# Fitting a Small Three-Helix Binder to a Glycosyl Transferase

The target is a glycosyl transferase family 1 protein from Synechococcus sp. BS56D, and the sequence used here may be only one domain of it. Every structure and outcome below is computed, not measured: treat the effects as likely, but still untested.

Target: MKIFEYMLARKHIISAKTSSISEIGNEQHFFFYDIDSAESMDTALAASLLAIKKSDYTLPLKAYQHVTSSFTWDARVSRIVDLATQLY

Starting design: MSSSFFSSEHARIQREILRDRLNRIKEEAKEAKKKGGSPSSSVVSLLLALAEYLDQNGGDDDEEILDEIPLV

Folding the sequences together gives this model.
């Protein structure tokens, strides 16, 4: 719920790369860090702040495009219907 | 709690984690300065990025960062 809200709002999202997050998106959408490395979290945070400074919204825009095409209520229902039709 | 990153409770916890890390970074820089050393390169990079963000947004309040770069 909150992660989809952040993607719709085009936020710069920082996340550990867990199995749950990997079901939602990848390195094209999020600034990942290694949960076992505080240094990697610092690096991801710095990268996101520098992206704001440069007006570089590559990741937020790709995240927005992904959530609007793949994870909306209408898109999820449509995919379920499509799968049922295709699989019989 | 491992699947709670979608909940309001998860978002509140992650916001606190981010706040604590930003505060910790400042303390690490102060300790390194007292010992005549320098912080790690990742800490220096984050401090510079943070300083530029706050200058660009006209404030010295880290709370806006918590909403602009959410931790999930």
């Amino acid at each position: 719920m909150k992660i989809f809200e952040y993607m719709l709002a085009r936020k710069h999202i920082i996340s550990a790369k867990t199995s749950s997050i990997s079901e939602i998106g990848n390195e094209q959408h999020f600034f990942f860090y290694d949960i076992d490395s505080a240094e990697s979290m610092d690096t991801a945070l710095a990268a996101s702040l520098l992206a704001i400074k440069k007006s570089d919204y590559t990741l937020p825009l790709k995240a927005y495009q992904h959530v609007t095409s793949s994870f909306t209520w209408d898109a999820r229902v449509s995919r379920i219907v499509d799968l049922a039709t295709q699989l019989y | 709690m491992s699947s709670s990153f979608f909940s309001s409770e998860h978002a509140r916890i992650q916001r606190e984690i981010l706040r604590d890390r930003l505060n910790r970074i400042k303390e690490e820089a102060k300790e390194a300065k007292k010992k005549g050393g320098s912080p790690s390169s990742s800490v220096v990079s984050l401090l510079l990025a943070l300083a530029e963000y706050l200058d660009q947004n006209g404030g010295d309040d880290d709370e806006e960062i918590l909403d602009e770069i959410p931790l999930v």

The binder has 72 residues: three helices, then a short strand at its C-terminal end. In the starting model, helix 1 lies near the target's Met1, Ile3 and Leu45, and its Arg21 forms a salt bridge with the target's Asp42. Helix 2 adds Leu46 and Ala49, which pack on the target's Ala46 and Leu50. The strand runs beside the target's own strand around Ile14: Ile69, Pro70, Leu71 and Val72 all pack there, and Pro70 and Val72 also make backbone hydrogen bonds with Ile14. Each round below changes the running best, which at first is this design.

## Helix 1 and the C-terminal tail

### Round 1

Problem: Phe5, near the start of helix 1, packs on the target's Ile21. What happens with p.Phe5Ile, which trades an aromatic ring for a smaller apolar side chain?

Solution: The variant scores level with the running best, which stays as it was. Ile5 has no steady target contact, and Ile69 no longer packs on the target's Leu49. The likely reading is that the ring's contact with Ile21 adds little.

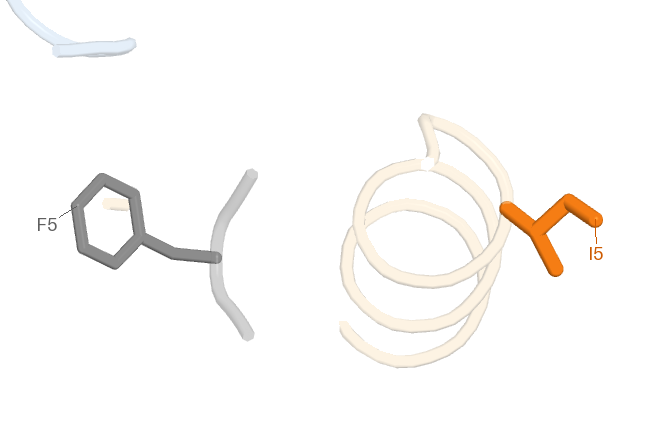
Close-up of p.Phe5Ile, with the old side chain gray and the new one orange; no target residue, which would be blue, is close enough to be drawn. Here and below, any dashes link polar atoms that lie close in one sampled model; the discussion ignores those that don't recur across predictions.

### Round 2

Problem: In the strand, Ile69 packs on the target's His12, Ile14, Ser48, Leu49 and Ile52, while Pro70 packs on Tyr6 and Lys11 and shares a backbone hydrogen bond with Ile14. What does p.Ile69Trp/p.Pro70Phe do, placing two large aromatics side by side?

Solution: It scores far below the running best, which is kept. The model finds no placement it trusts, so new contacts can't be read. The added bulk may be too much for this site, though the pair doesn't show which residue is at fault.

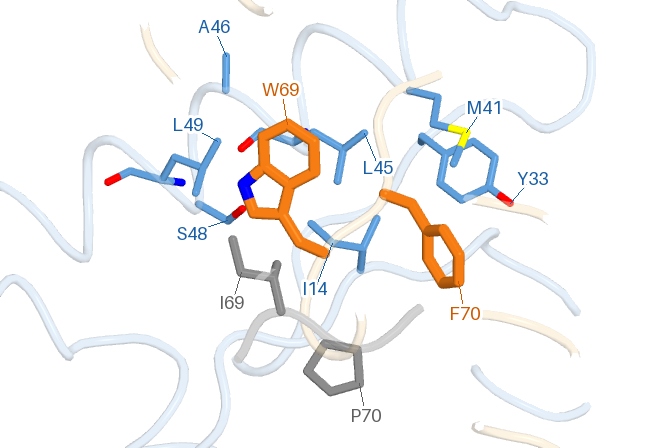
Close-up of p.Ile69Trp/p.Pro70Phe laid onto the earlier design's pose, with target residues including Ile14, Tyr33, Met41 and Leu49.

### Round 3

Problem: Val72, the last residue, packs on the target's Ile3, Tyr6 and Ile13, and its backbone bonds with that of Ile14. Does p.Val72Ala, which trims the side chain, matter?

Solution: Yes: this single substitution scores far below, and the running best stands. The predicted pose is too uncertain to list contacts. Alanine probably offers too little apolar surface to this pocket of target residues.

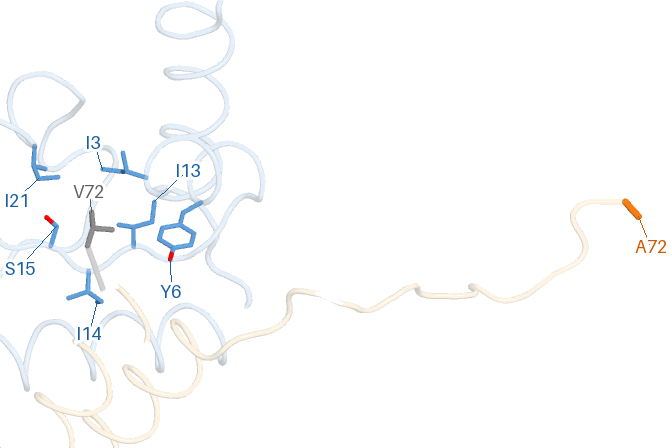
Close-up of p.Val72Ala laid onto the earlier design's pose, with target residues Ile3, Tyr6, Ile13, Ile14, Ser15 and Ile21.

### Round 4

Problem: On helix 1, Phe6 packs on the target's Met1 and Ile3, and Leu18 packs on Leu45. How does p.Phe6Asp/p.Leu18Trp fare, with an acid at one position and a larger aromatic at the other?

Solution: The pair scores below the running best, which carries on unchanged. No reliable contacts emerge. A charged Asp6 is a poor match for apolar Met1 and Ile3, which may contribute, but Trp18 could be equally responsible.

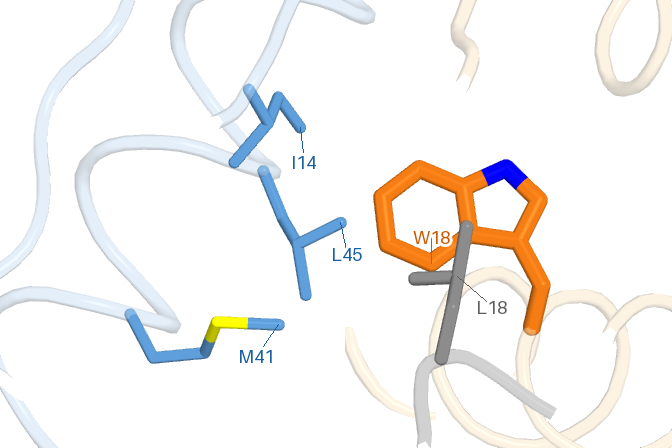
Close-up of p.Leu18Trp, with target residues Ile14, Met41 and Leu45.

## Helix 2 and its neighbors

### Round 5

Problem: Leu50, on helix 2, has only a light contact with the target's Leu49. What follows from p.Leu50Asn, which is similar in size but polar?

Solution: The variant scores far below, so the running best remains. The model gives no dependable pose. Losing an apolar side chain is the likely cause, yet so light a contact doesn't by itself explain so large a drop.

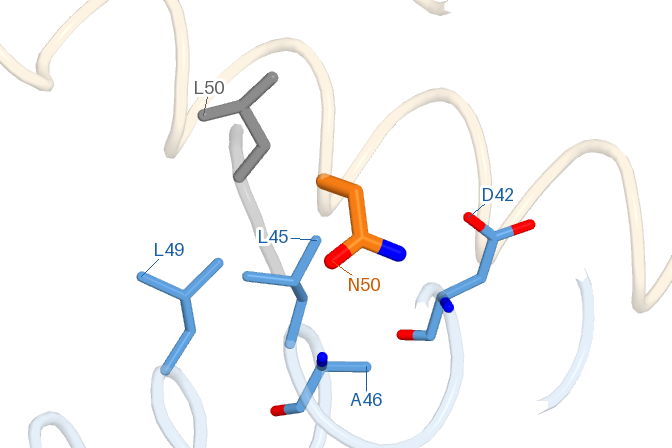
Close-up of p.Leu50Asn laid onto the earlier design's pose, with target residues Asp42, Leu45, Ala46 and Leu49.

### Round 6

Problem: Ile25 on helix 1 lightly touches the target's Asp42, Glu68 on helix 3 forms a salt bridge with Lys11, and Pro70 packs on Tyr6 and Lys11 while sharing a backbone hydrogen bond with Ile14. What does p.Ile25Leu/p.Glu68Gln/p.Pro70Ile do?

Solution: It scores far below, and the running best is retained. The interface can't be read with confidence. Three substitutions arrive together, and the contacts don't reveal which one does the harm.

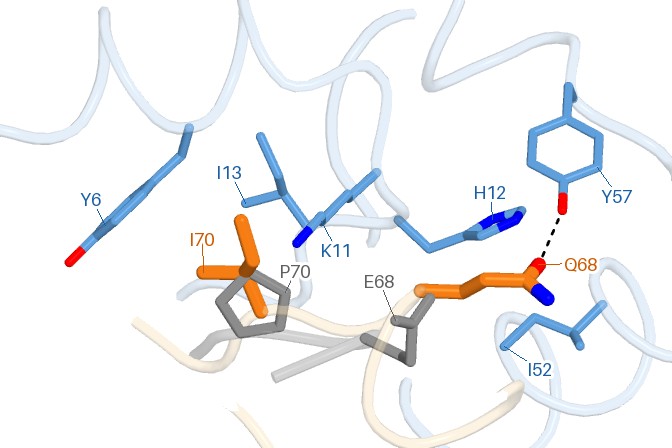
Close-up of p.Pro70Ile and p.Glu68Gln, with target residues Tyr6, Lys11, His12, Ile13, Ile52 and Tyr57.

### Round 7

Problem: Val72 returns, still packing on the target's Ile3, Tyr6 and Ile13 and bonded through its backbone to Ile14. Can p.Val72Gln, longer but polar, take its place?

Solution: It scores far below, and the running best doesn't change. Again no pose earns confidence. Glutamine has length but not valine's apolar character, which fits the idea that this spot needs an apolar side chain larger than alanine.

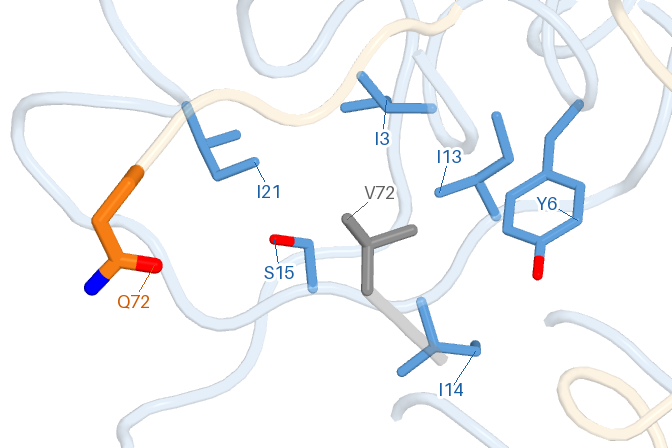
Close-up of p.Val72Gln laid onto the earlier design's pose, with target residues Ile3, Tyr6, Ile13, Ile14, Ser15 and Ile21.

### Round 8

Problem: Leu22 on helix 1 and Tyr53 on helix 2 have no steady target contact, and Val43 on helix 2 only brushes the target's Asp42. What is the effect of p.Leu22Met/p.Val43Leu/p.Tyr53Asp?

Solution: The trio scores far below, leaving the running best in place. The model doesn't commit to a binding pose. With so little contact at these positions beforehand, the interface doesn't explain the result, and no single substitution can be blamed.

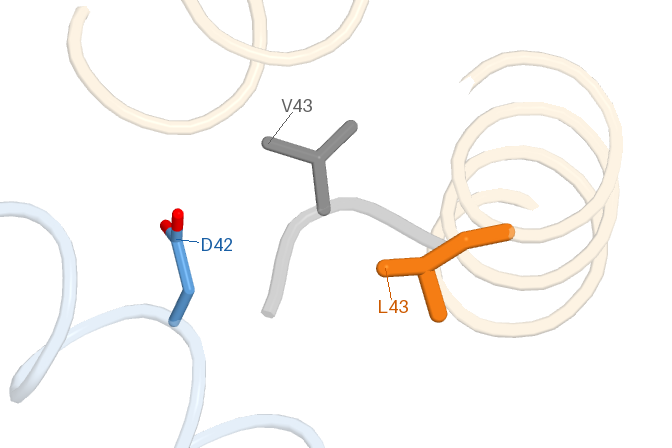
Close-up of p.Val43Leu laid onto the earlier design's pose, with target residue Asp42.

### Round 9

Problem: Ile69 packs on the target's His12, Ile14, Ser48, Leu49 and Ile52. What does p.Ile69Pro do there?

Solution: Alone, it scores far below, and the running best holds. No contacts can be assigned with confidence. Proline's smaller, rigid side chain probably can't cover the same apolar surface.

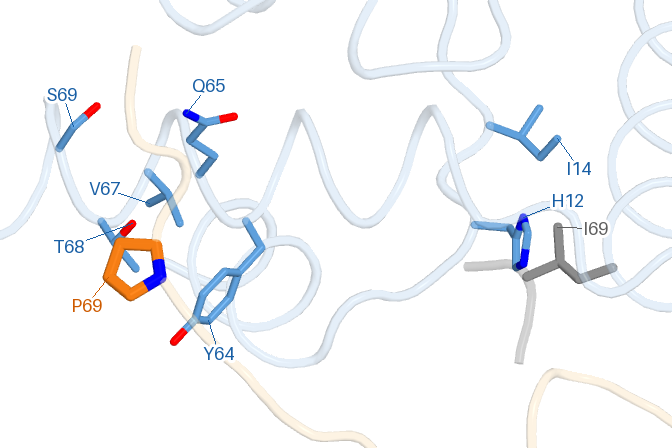
Close-up of p.Ile69Pro laid onto the earlier design's pose, with target residues including His12, Ile14, Tyr64 and Val67.

### Round 10

Problem: Phe6 packs on the target's Met1 and Ile3, Ala49 on Leu50, and Leu71 on Ile14, Tyr33 and Met41. How does p.Phe6Met/p.Ala49Lys/p.Leu71Gln compare?

Solution: It scores far below, so the running best goes forward as before. The predicted placement is unreliable. Polar Gln71 suits apolar neighbors such as Ile14 and Met41 poorly, which may be part of the cause, but the three effects can't be separated.

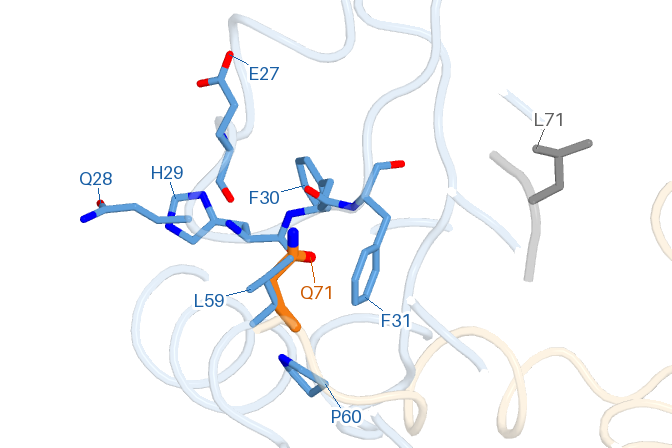
Close-up of p.Leu71Gln laid onto the earlier design's pose, with target residues including His29, Phe30, Phe31 and Leu59.

### Round 11

Problem: Ile17 on helix 1 grazes the target's Met41, and Ser45 on helix 2 has no steady contact. What comes of p.Ile17Met/p.Ser45Tyr?

Solution: The pair scores far below; the running best is untouched. No trustworthy pose appears, and the slight contacts beforehand don't account for the size of the loss.

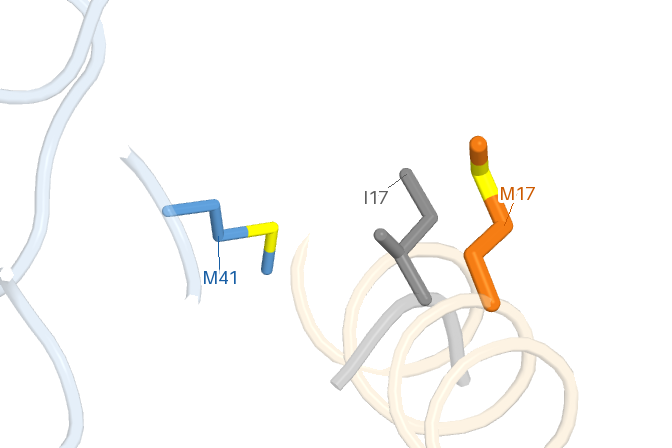
Close-up of p.Ile17Met laid onto the earlier design's pose, with target residue Met41.

### Round 12

Problem: Val43 lightly touches the target's Asp42, and Ala49 packs on Leu50. What does p.Val43Leu/p.Ala49Glu do?

Solution: It scores above and becomes the running best. Leu43 now packs on the target's Glu39 and Asp42. Glu49 keeps Leu50 and adds a salt bridge with Lys54, where opposite charges plausibly help. Tyr53 also gains packing on Leu50 and Lys54, while Ile69 loses Leu49. The two substitutions share the credit.

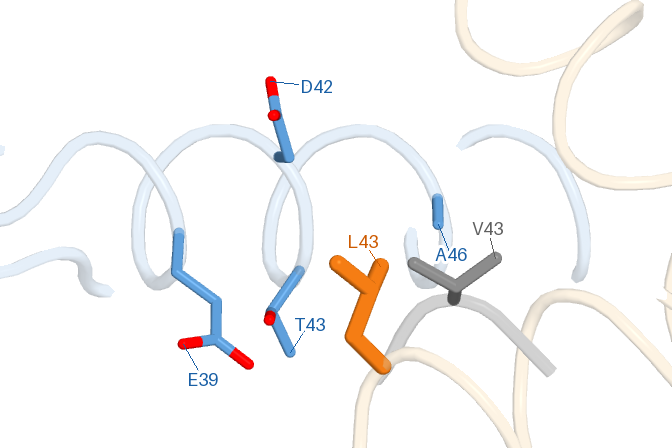
Close-up of p.Val43Leu with the old binder laid onto the new pose, showing target residues Glu39, Asp42, Thr43 and Ala46.

## The strand edge and the lysine side

### Round 13

Problem: Pro70 packs on the target's Tyr6 and Lys11 and shares a backbone hydrogen bond with Ile14. What does p.Pro70Ile do by itself on the new running best?

Solution: It scores above and is carried forward. Ile70 keeps those contacts and adds a backbone hydrogen bond with His12, and Asp67 gains one to Lys11 through its own backbone. Proline's ring limits backbone hydrogen bonding, so removing it probably helps the strand pair with the target.

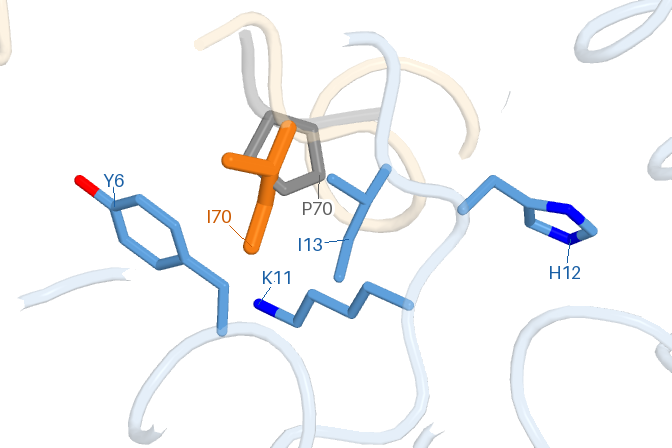
Close-up of p.Pro70Ile, with target residues Tyr6, Lys11, His12 and Ile13.

### Round 14

Problem: Gly37, in a loop, has no steady contact; Asn57, in another, lightly touches the target's Lys53; Glu68 shares a backbone hydrogen bond with His12 and packs on Ile52. What does p.Gly37Ala/p.Asn57Asp/p.Glu68Arg do?

Solution: It scores above and becomes the running best. Asp57 forms a salt bridge with the target's Lys53, as opposite charges allow. Arg68 keeps its backbone bond and adds a hydrogen bond to Tyr57, while Ala37 still has no steady contact. Arg21 loses its salt bridge with Asp42. The gain belongs to the set.

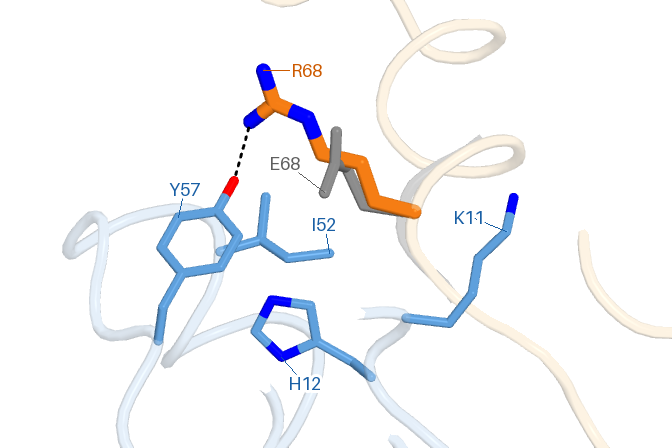
Close-up of p.Glu68Arg, with target residues Lys11, His12, Ile52 and Tyr57.

### Round 15

Problem: Ser4 has no steady contact, and Arg68 hydrogen-bonds with the target's His12, backbone to backbone, and with Tyr57. What changes with p.Ser4Ala/p.Arg68Gln?

Solution: Very little: the variant scores level, and the running best is kept. Gln68 holds both hydrogen bonds and also packs on Ile52, while Ala4 makes no steady contact. Glutamine is polar too, which may be why it can stand in for arginine.

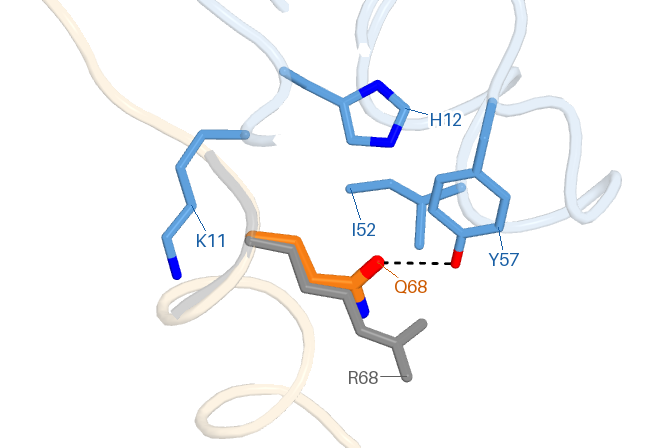
Close-up of p.Arg68Gln, with target residues Lys11, His12, Ile52 and Tyr57.

### Round 16

Problem: Asp57 forms a salt bridge with the target's Lys53. Ile70 packs on Tyr6, Lys11 and Ile13, and Val72 on Tyr6 and Ser15, both with backbone hydrogen bonds to the target strand. What does p.Asp57Asn/p.Ile70Ala/p.Val72Ala do?

Solution: It scores far below, and the running best stays. No pose can be relied on. Two small alanines probably leave the tail short of apolar surface, though Asn57 also gives up a charge, and the shares can't be divided.

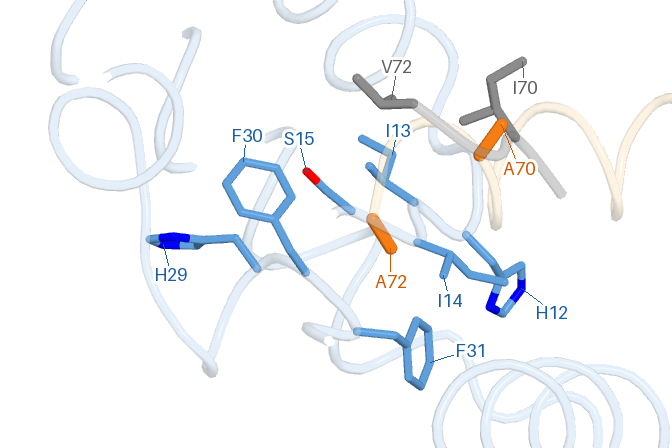
Close-up of p.Val72Ala and p.Ile70Ala laid onto the earlier design's pose, with target residues including His12, Ile13, Ile14 and Ser15.

### Round 17

Problem: Arg21 packs on the target's Leu45, Ile65 on Leu49 and Ile52, and Ile70 on Tyr6, Lys11 and Ile13. What does p.Arg21Ile/p.Ile65Leu/p.Ile70Lys do?

Solution: It scores far below, so the running best is unchanged. The model again lacks a convincing pose. Lys70 would bring a positive charge close to the target's Lys11, a plausible problem, but the other two may also contribute.

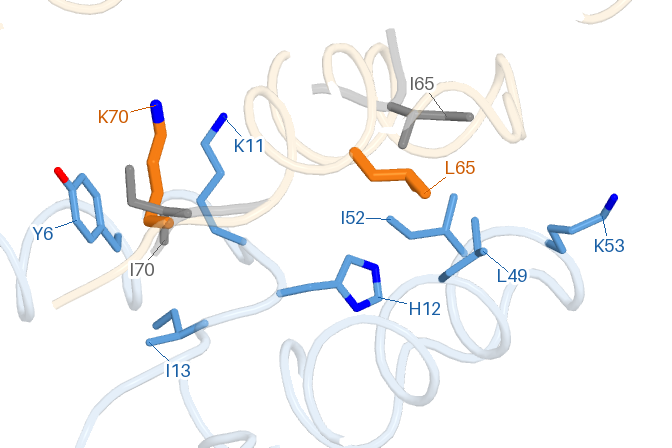
Close-up of p.Ile70Lys and p.Ile65Leu, with target residues including Tyr6, Lys11, Leu49 and Ile52.

## The finished interface

The overall best is the design from Round 14, predicted to score far above the start. It carries p.Gly37Ala/p.Val43Leu/p.Ala49Glu/p.Asn57Asp/p.Glu68Arg/p.Pro70Ile.

Final design: MSSSFFSSEHARIQREILRDRLNRIKEEAKEAKKKGASPSSSLVSLLLELAEYLDQDGGDDDEEILDRIILV

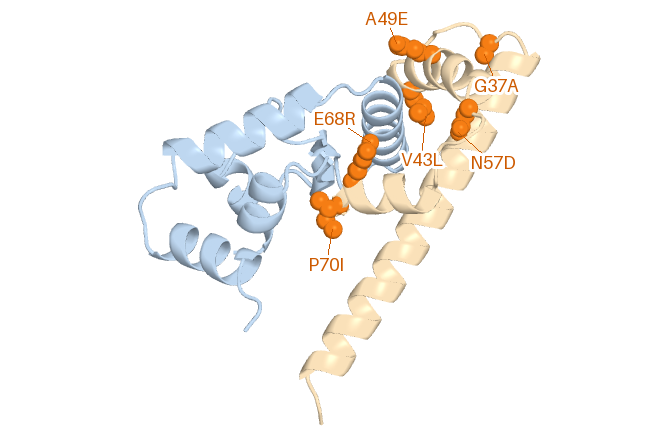
The whole final complex, with the target pale blue, the binder pale orange, and the side chains that differ from the start shown as orange spheres.

## What this target wants from a binder

The predictions favor a binder whose C-terminal strand pairs with the target around His12 and Ile14 and presents apolar side chains. Position 72 gives the clearest lesson: valine is favored, since alanine and glutamine each fall far behind on their own. Position 69 favors isoleucine; proline alone fails there, and tryptophan fails in company. At position 70, isoleucine beats proline when tested alone on the improved design. Phenylalanine, alanine and lysine all appear there in losing sets, as does isoleucine itself in an earlier one, so the surrounding design matters. Leucine at 71 looks worth keeping, though its one replacement, glutamine, came with others.

On helix 2, Leu50 should stay apolar, as asparagine alone is costly. Acids at 49 and 57 face the target's Lys54 and Lys53, and both arrived in winning sets, so they are promising rather than proven. Leucine at 43 appears in one winning set and one losing set. Position 68 is more forgiving: arginine and glutamine perform alike in the final setting. Phe5 seems dispensable.

What to avoid, on these predictions, is a polar or undersized residue at 72 and proline at 69. More tentatively, avoid extra positive charge near Lys11. One loose end is Glu28, which sits close to the target's Asp42 with the same charge; no round tests it.